# Designing a nanobody against a Fengtaivirus VRR-NUC protein

The target is a VRR-NUC domain-containing protein from Fengtaivirus.

Target sequence: MKEYTDPNPLERDFQAWLIKYAKRRGWLAQKLVSQSANGWPDVLLLRAGRVILIEAKTPLGELSGNQRIRHREILAHGGEVYCFNHDDRVAVMRLLH

Starting nanobody, numbered sequentially along the chain: QVQLQESGGGLVQPGGSLRLSCAASGDISSILRMGWYRQSPGKQRELVATITIASSRDHVYSVKGRFTISRENAKNAWYLQMNSLKPEDTGVYYCHARLGGGRQSWGQGTQVTVSS

Predicted complex (target, then binder):
Amino acid sequence: MKEYTDPNPLERDFQAWLIKYAKRRGWLAQKLVSQSANGWPDVLLLRAGRVILIEAKTPLGELSGNQRIRHREILAHGGEVYCFNHDDRVAVMRLLH
Amino acid sequence: QVQLQESGGGLVQPGGSLRLSCAASGDISSILRMGWYRQSPGKQRELVATITIASSRDHVYSVKGRFTISRENAKNAWYLQMNSLKPEDTGVYYCHARLGGGRQSWGQGTQVTVSS
């Protein structure tokens, strides 16, 4: 079971960068610490009515079974969810442009 | 802008297979996620499958095990392989792309009919 306050250092650093970058670009950024244990993505971003959920992983990290189920549910309801790692910073910047 | 065009729909018997194709043109490099959706009369459009493009690997999701999404970068094309088709799979199938900046693009749709 993943502790909400101590993820892998690369994952933690990517999350911190993501939140800071998103705020600079005008997004409300919220870490979903307690909801991550229920398979919810790590970060919620909101701007101008657009909601994006981001799961932060290391490059080798995989979604757990609960995370895969939750991602599918989000997509099925028309939500935006992405799984990114620290090598995906350019993709994040394009997404949040 | 990205333009999407579907092909490969048609009439098929229960238990049969179809392969849908989506050809993309325009600003292809802006595509972050490609998907297939379907819609039956009187129902909301529903997700069938997606590919999310990431630096390290593509992330693939499909709602049904009978359906497989894939892409062919050389042709700027994405496919939906549909096997073991059932009458409930009848509907209009739409290619979808999600782009940077919140933009989306949809194809015109291709009819799939599963009937004896």

All structures and effects on binding here are computed predictions, not measurements.

## 1. Gly100Ile

Problem: Is the target predicted to be bound less tightly after Gly100Ile in the nanobody's CDR3?

Solution: Yes, less tightly. Gly100 only grazes target Arg94, and with isoleucine the nanobody cannot be placed reliably. A bulky, branched side chain may be hard to accommodate here. The starting design remains the parent, meaning the best design so far.

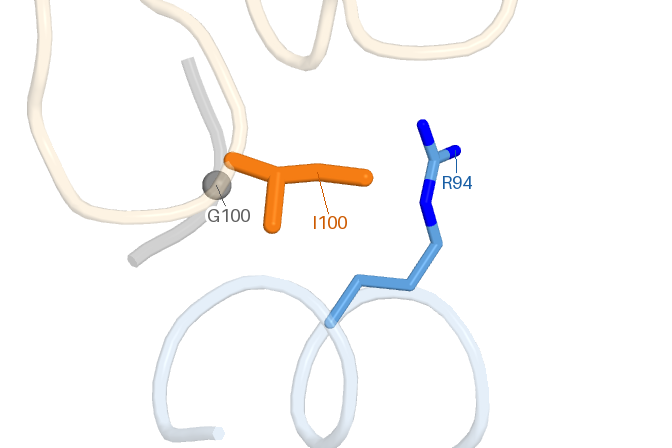
Gly100Ile beside target Arg94, with the old residue in gray, the new in orange and the target in blue. Dashes in these pictures mark polar contacts in a single prediction; the text goes by what most predictions agree on, which may be fewer bonds.

## 2. Arg57Lys

Problem: Which direction does the predicted affinity move with Arg57Lys in CDR2?

Solution: It stays about where it was. Arginine hydrogen-bonds to the backbone of target Pro59 and Gly61, whereas lysine forms a salt bridge with Glu62 in the same target loop. The exchange appears even, and the parent keeps arginine.

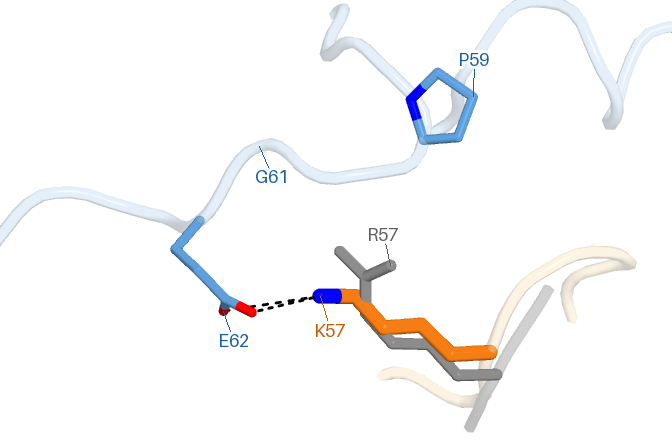
Arg57Lys with target Pro59, Gly61 and Glu62.

## 3. Arg33Val

Problem: How does Arg33Val in CDR1 look for binding?

Solution: Poor; predicted binding deteriorates. Arg33 hydrogen-bonds to the backbone of target Val81 and rests against target Tyr82. The valine variant yields no dependable complex, so the contacts cannot tell whether removing arginine or adding valine is responsible. It is dropped.

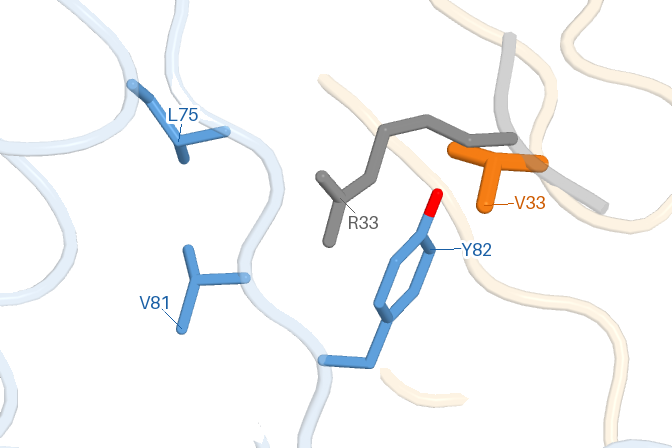
Arg33Val with target Leu75, Val81 and Tyr82.

## 4. Thr52Ile

Problem: Should Thr52Ile in CDR2 be considered a gain-of-binding variant?

Solution: Yes, the predicted gain is large. Both side chains lie against target Tyr82, but isoleucine has hydrocarbon in place of a hydroxyl, which probably suits the aromatic ring better. Nanobody Thr50 now meets target Leu75, and nanobody Ser56 takes over from Arg57 in bonding to the backbone of target Pro59, while nanobody Arg33 loses its bond to target Val81. This variant becomes the parent.

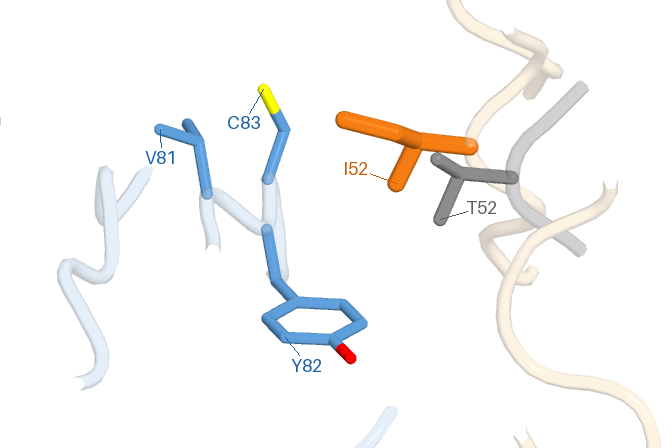
Thr52Ile with target Val81, Tyr82 and Cys83.

## 5. Ser55Gly

Problem: Is the target expected to be bound less tightly after Ser55Gly in CDR2?

Solution: No, about equally tightly. Serine's hydrogen bonds to target Asn85 and Asp88 disappear. In possible compensation, nanobody Ala54 settles against target Tyr82 and Phe84, and the backbone of nanobody Ser56 bonds to target Asp88. The parent is unchanged.

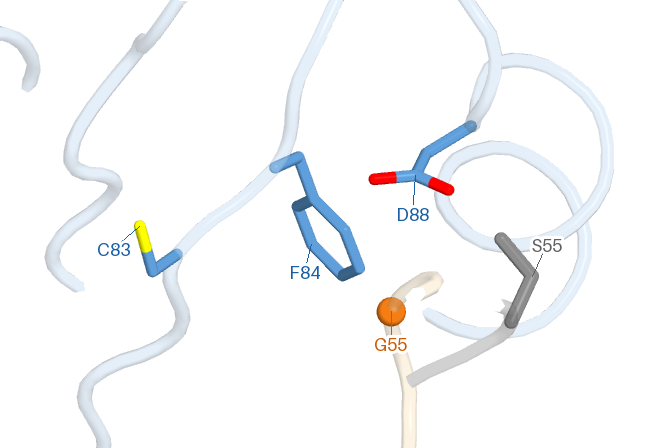
Ser55Gly with target Cys83, Phe84 and Asp88, the parent overlaid on the new pose.

## 6. Leu32Phe

Problem: Which way does the computed affinity move with Leu32Phe in CDR1?

Solution: Essentially nowhere. Leucine touches Ala91 and Leu95 on a target helix, and the larger ring also reaches target Tyr82 and Arg94. Hydrogen bonds lost from nanobody Ser55 and Ser56 may offset that extra packing. The replacement is not adopted.

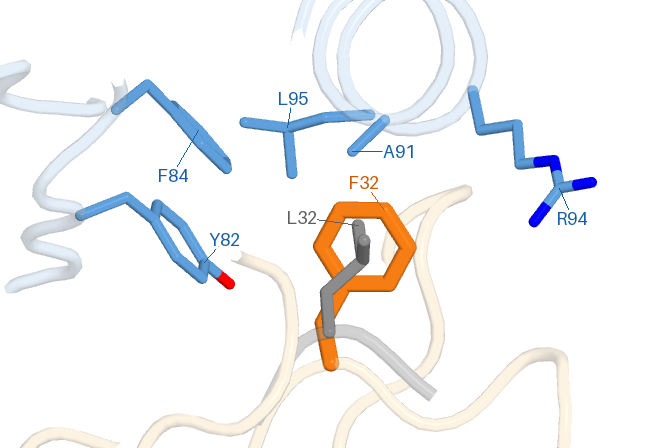
Leu32Phe with target Tyr82, Phe84, Ala91, Arg94 and Leu95.

## 7. Leu32Asn, Met34Ile and Arg98Ser

Problem: How do Leu32Asn and Met34Ile in CDR1, with Arg98Ser in CDR3, look for binding?

Solution: Very poor; predicted binding deteriorates sharply, and no reliable complex emerges. In the parent, Leu32 lies against target Ala91 and Leu95, Arg98 forms a salt bridge with target Glu80, and Met34 makes no lasting contact. Losing both nonpolar packing and a charge pair could explain this, but no single replacement can be blamed. All are discarded.

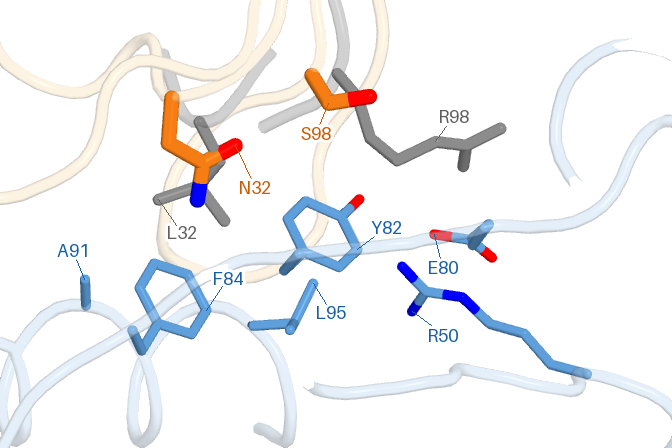
Leu32Asn and Arg98Ser overlaid on the parent's pose, with target Arg50, Glu80, Ala91 and Leu95.

## 8. Ala54Ile

Problem: Should Ala54Ile in CDR2 be considered a gain-of-binding variant?

Solution: No, its predicted effect is neutral. Alanine hardly reaches the target, while isoleucine nestles among target Tyr82, Phe84, Ala91 and Leu95. However, nanobody Leu32 loses contact with target Ala91 and nanobody Ser55 stops bonding to target Asp88, perhaps cancelling the benefit. The parent stands.

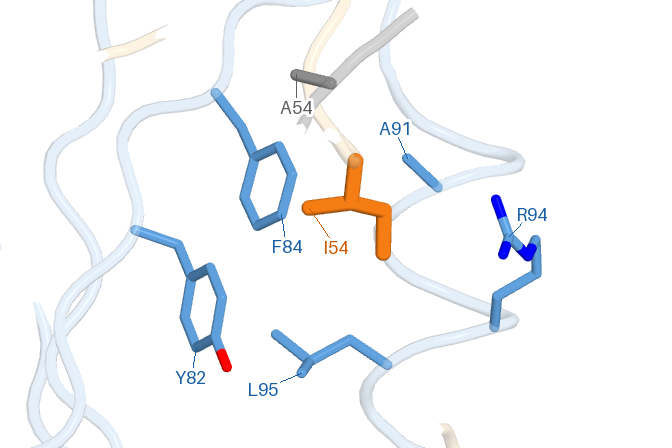
Ala54Ile with target Tyr82, Phe84, Ala91 and Leu95, the parent overlaid on the new pose.

## 9. Ser29Asn

Problem: Is the target predicted to be held less tightly after Ser29Asn in CDR1?

Solution: No, about as tightly. Serine just brushes target Arg94, and asparagine hydrogen-bonds to it. That bond uses the nanobody's backbone, so the new amide side chain seems to add little. The parent keeps serine.

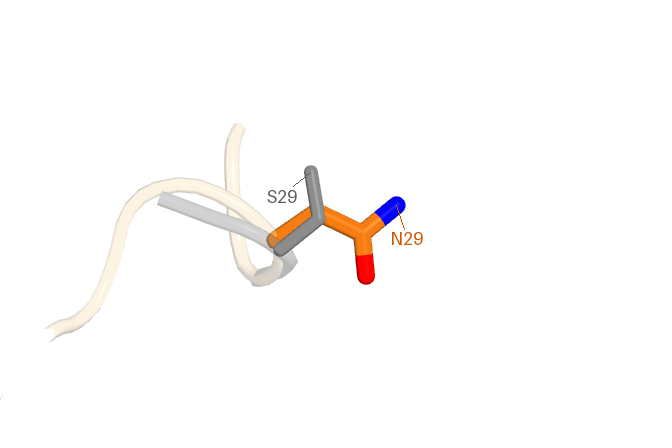
Ser29Asn, with no target residue near enough to be drawn.

## 10. Thr50Lys

Problem: Which direction does the modelled affinity move with Thr50Lys in CDR2?

Solution: Steeply downward. Threonine sits against Leu75 on a target helix, and the lysine variant finds no convincing placement. There may be too little room for a larger side chain, particularly a charged one beside leucine. Thr50 stays.

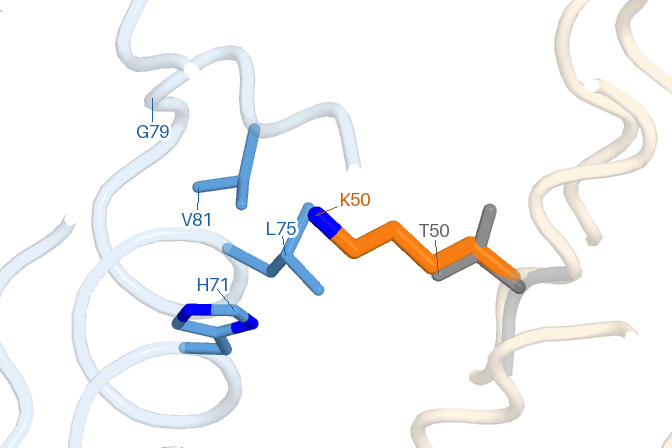
Thr50Lys overlaid on the parent's pose, with target His71, Leu75, Gly79 and Val81.

## 11. Ser29Phe, Leu32Phe and Ala54Ile

Problem: How do Ser29Phe and Leu32Phe in CDR1, with Ala54Ile in CDR2, look for binding?

Solution: Promising: predicted binding improves. The backbone of Phe29 bonds to target Arg94, Phe32 leans on target Arg94 and Leu95, and Ile54 covers target Tyr82, Phe84 and Ala91. Fuller coverage of this largely nonpolar patch may outweigh hydrogen bonds lost from nanobody Ser55 and Ser56. Leu32Phe and Ala54Ile are each neutral alone and Ser29Phe is untested alone, so the credit belongs to the set. This variant becomes the parent.

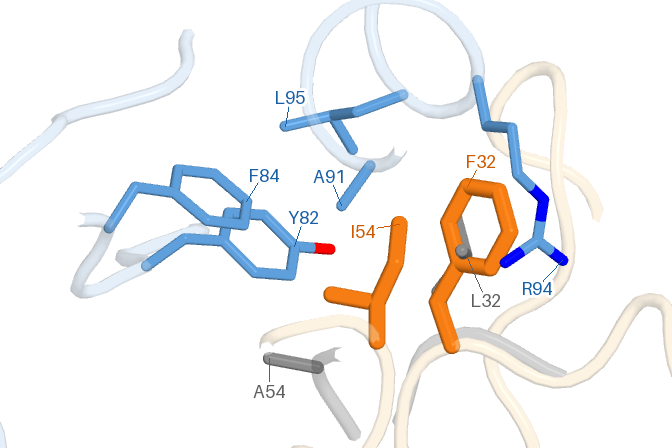
Ala54Ile and Leu32Phe with target Tyr82, Phe84, Ala91, Arg94 and Leu95, the earlier nanobody overlaid on the new pose.

## 12. Ile54Leu

Problem: Should Ile54Leu in CDR2 count as a gain-of-binding variant?

Solution: No, it shows a large predicted loss. Isoleucine fits against target Tyr82, Phe84 and Ala91, but leucine leaves the complex uncertain. The two match in size and differ in branching, suggesting that shape matters here as well as hydrophobicity. Ile54 stays.

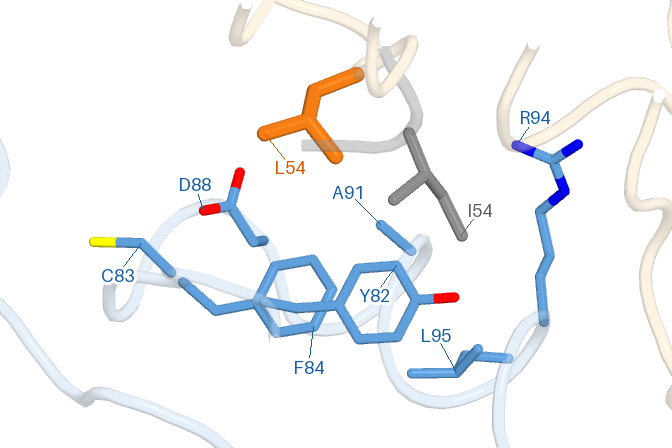
Ile54Leu with target residues including Tyr82, Phe84, Ala91 and Leu95.

## 13. Ile54His, Arg98Tyr and Gly102Met

Problem: Is the target expected to be bound less tightly after Ile54His in CDR2 plus Arg98Tyr and Gly102Met in CDR3?

Solution: Yes, far less tightly. The more polar His54 touches target Cys83 and Phe84 but gives up target Tyr82 and Ala91. Tyr98 trades the salt bridge with target Glu80 for a hydrogen bond to target Arg50 and packing against target Tyr82 and Leu95. Gly102 skims target Arg50, while Met102 finds no regular partner. The changes at 54 and 98 are plausible causes, but their effects cannot be separated. The parent stands.

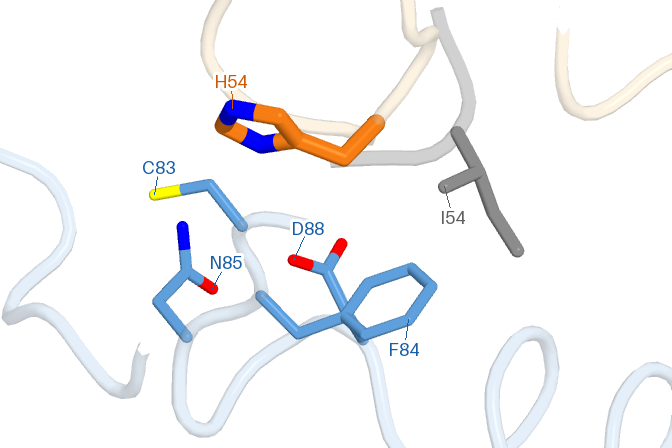
Ile54His with target Cys83, Phe84, Asn85 and Asp88, the parent overlaid on the new pose.

## 14. Thr50Ile

Problem: Which way does the predicted affinity move with Thr50Ile in CDR2?

Solution: Far downward. Threonine contacts target Leu75, seemingly a good partner for isoleucine, yet the variant has no trustworthy fit. Since charged and nonpolar replacements both fare badly, threonine's small size or its hydroxyl probably matters. It is retained.

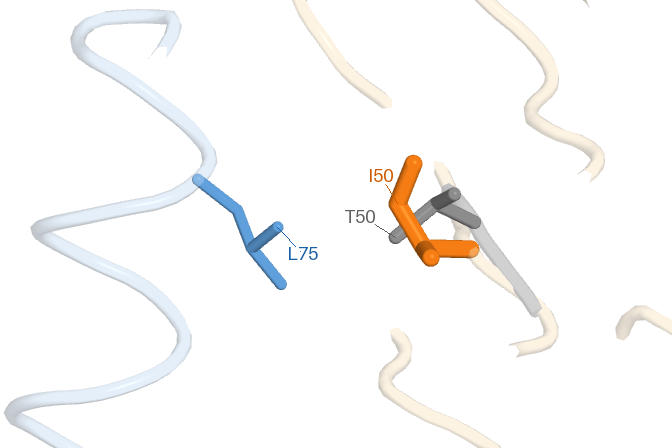
Thr50Ile with target Leu75.

## 15. Arg33Ser

Problem: How does Arg33Ser in CDR1 look for binding?

Solution: Promising: modelled binding improves. In this parent arginine lies against target Leu75, while serine makes no consistent contact, so the contacts do not explain the gain. A small polar residue may be easier to accommodate than either arginine or valine, although valine's result comes from a different parent. This variant becomes the parent.

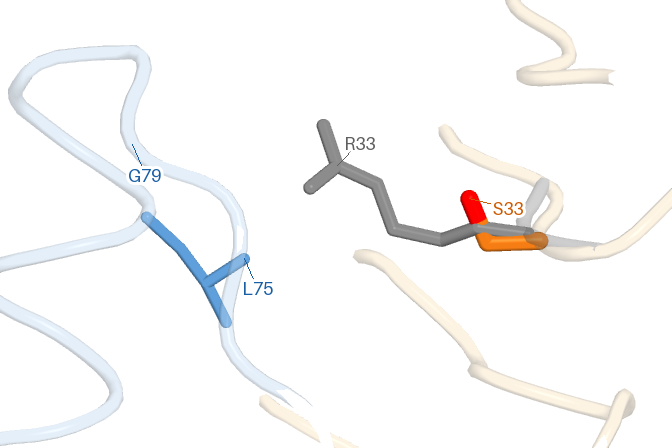
Arg33Ser with target Leu75 and Gly79.

## 16. Gly100Pro

Problem: Should Gly100Pro in CDR3 be considered a gain-of-binding variant?

Solution: No, predicted binding is about the same. Neither residue keeps contact with the target. Tolerance of rigid proline suggests that isoleucine's earlier loss reflects something other than reduced flexibility, possibly bulk. Glycine stays.

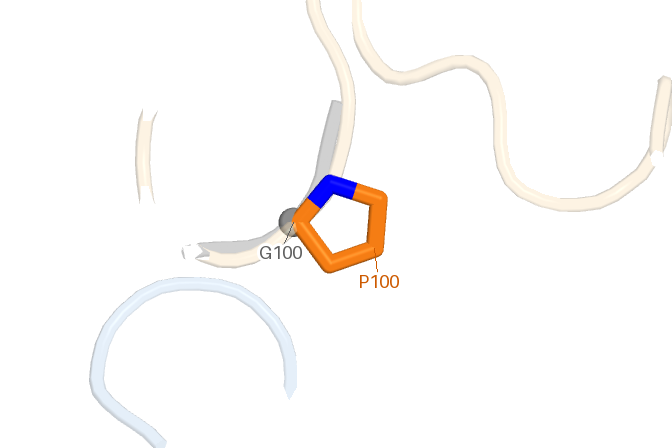
Gly100Pro, with no target residue close enough to show.

## 17. Ser55Leu

Problem: Is the target predicted to be bound less tightly after Ser55Leu in CDR2?

Solution: Yes, much less tightly. Serine sits against target Phe84, whereas leucine merely grazes target Asp88. Nanobody Ile54 loses target Ala91 and Leu95, and nanobody Ser56 loses its backbone bond to target Asp88. New contacts, including a salt bridge from nanobody Arg57 to that aspartate, do not compensate. As glycine is tolerated here, leucine's bulk probably displaces the loop. Ser55 stays.

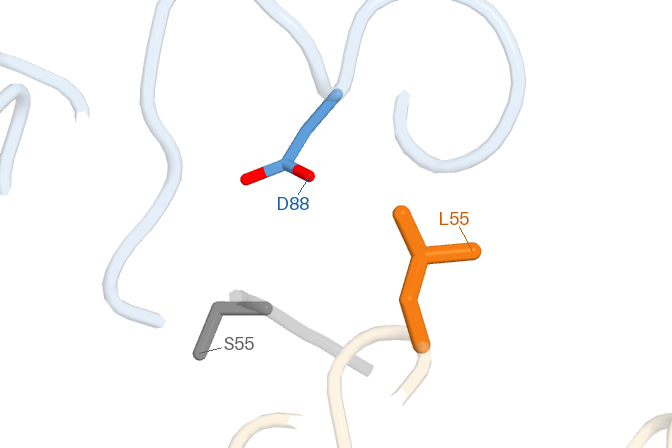
Ser55Leu with target Asp88, the parent overlaid on the new pose.

## 18. Arg98Trp

Problem: Which direction does the computed affinity move with Arg98Trp in CDR3?

Solution: Downward. Both side chains press against target Glu80, but uncharged tryptophan cannot form arginine's salt bridge. The charge pair therefore seems to contribute more than packing alone, and Arg98 stays.

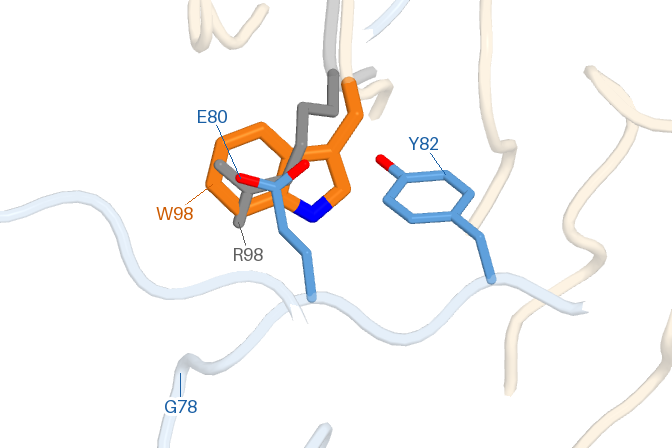
Arg98Trp with target Gly78, Glu80 and Tyr82.

## What does this target want from a binder?

The best design is variant 15, carrying Ser29Phe, Leu32Phe, Arg33Ser, Thr52Ile and Ala54Ile. It is predicted to bind far better than the starting nanobody, with a confidently modelled interface.

Final sequence: QVQLQESGGGLVQPGGSLRLSCAASGDIFSIFSMGWYRQSPGKQRELVATIIIISSRDHVYSVKGRFTISRENAKNAWYLQMNSLKPEDTGVYYCHARLGGGRQSWGQGTQVTVSS

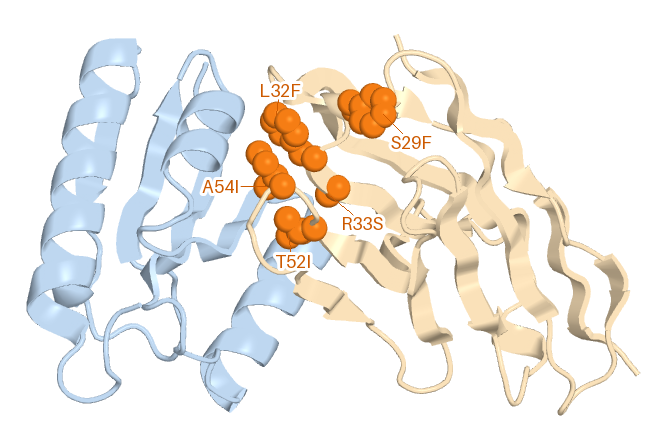
The final complex, with the target in pale blue, the nanobody in pale orange and side chains that differ from the start as orange spheres.

The predictions favor nonpolar coverage of target Tyr82, Phe84, Ala91 and Leu95. Nanobody Ile52 against target Tyr82 gives the clearest single gain, while nanobody Phe29, Phe32 and Ile54 help as a group. They also favor a positive charge at nanobody position 98, opposite target Glu80. At position 57, either arginine or lysine can pair with target Glu62.

Nanobody framework residues Leu47 and Tyr61 lie on the target helix around Leu75, and nanobody His59 meets target Cys83, though no variant tests these positions.

Elsewhere on the nanobody, the predictions favor small residues: serine at 33, threonine at 50, and serine or glycine at 55. They argue against valine at 33, lysine or isoleucine at 50, leucine at 54 or 55, tryptophan at 98 and isoleucine at 100. Added hydrophobic bulk appears to pay only where its shape fits the target.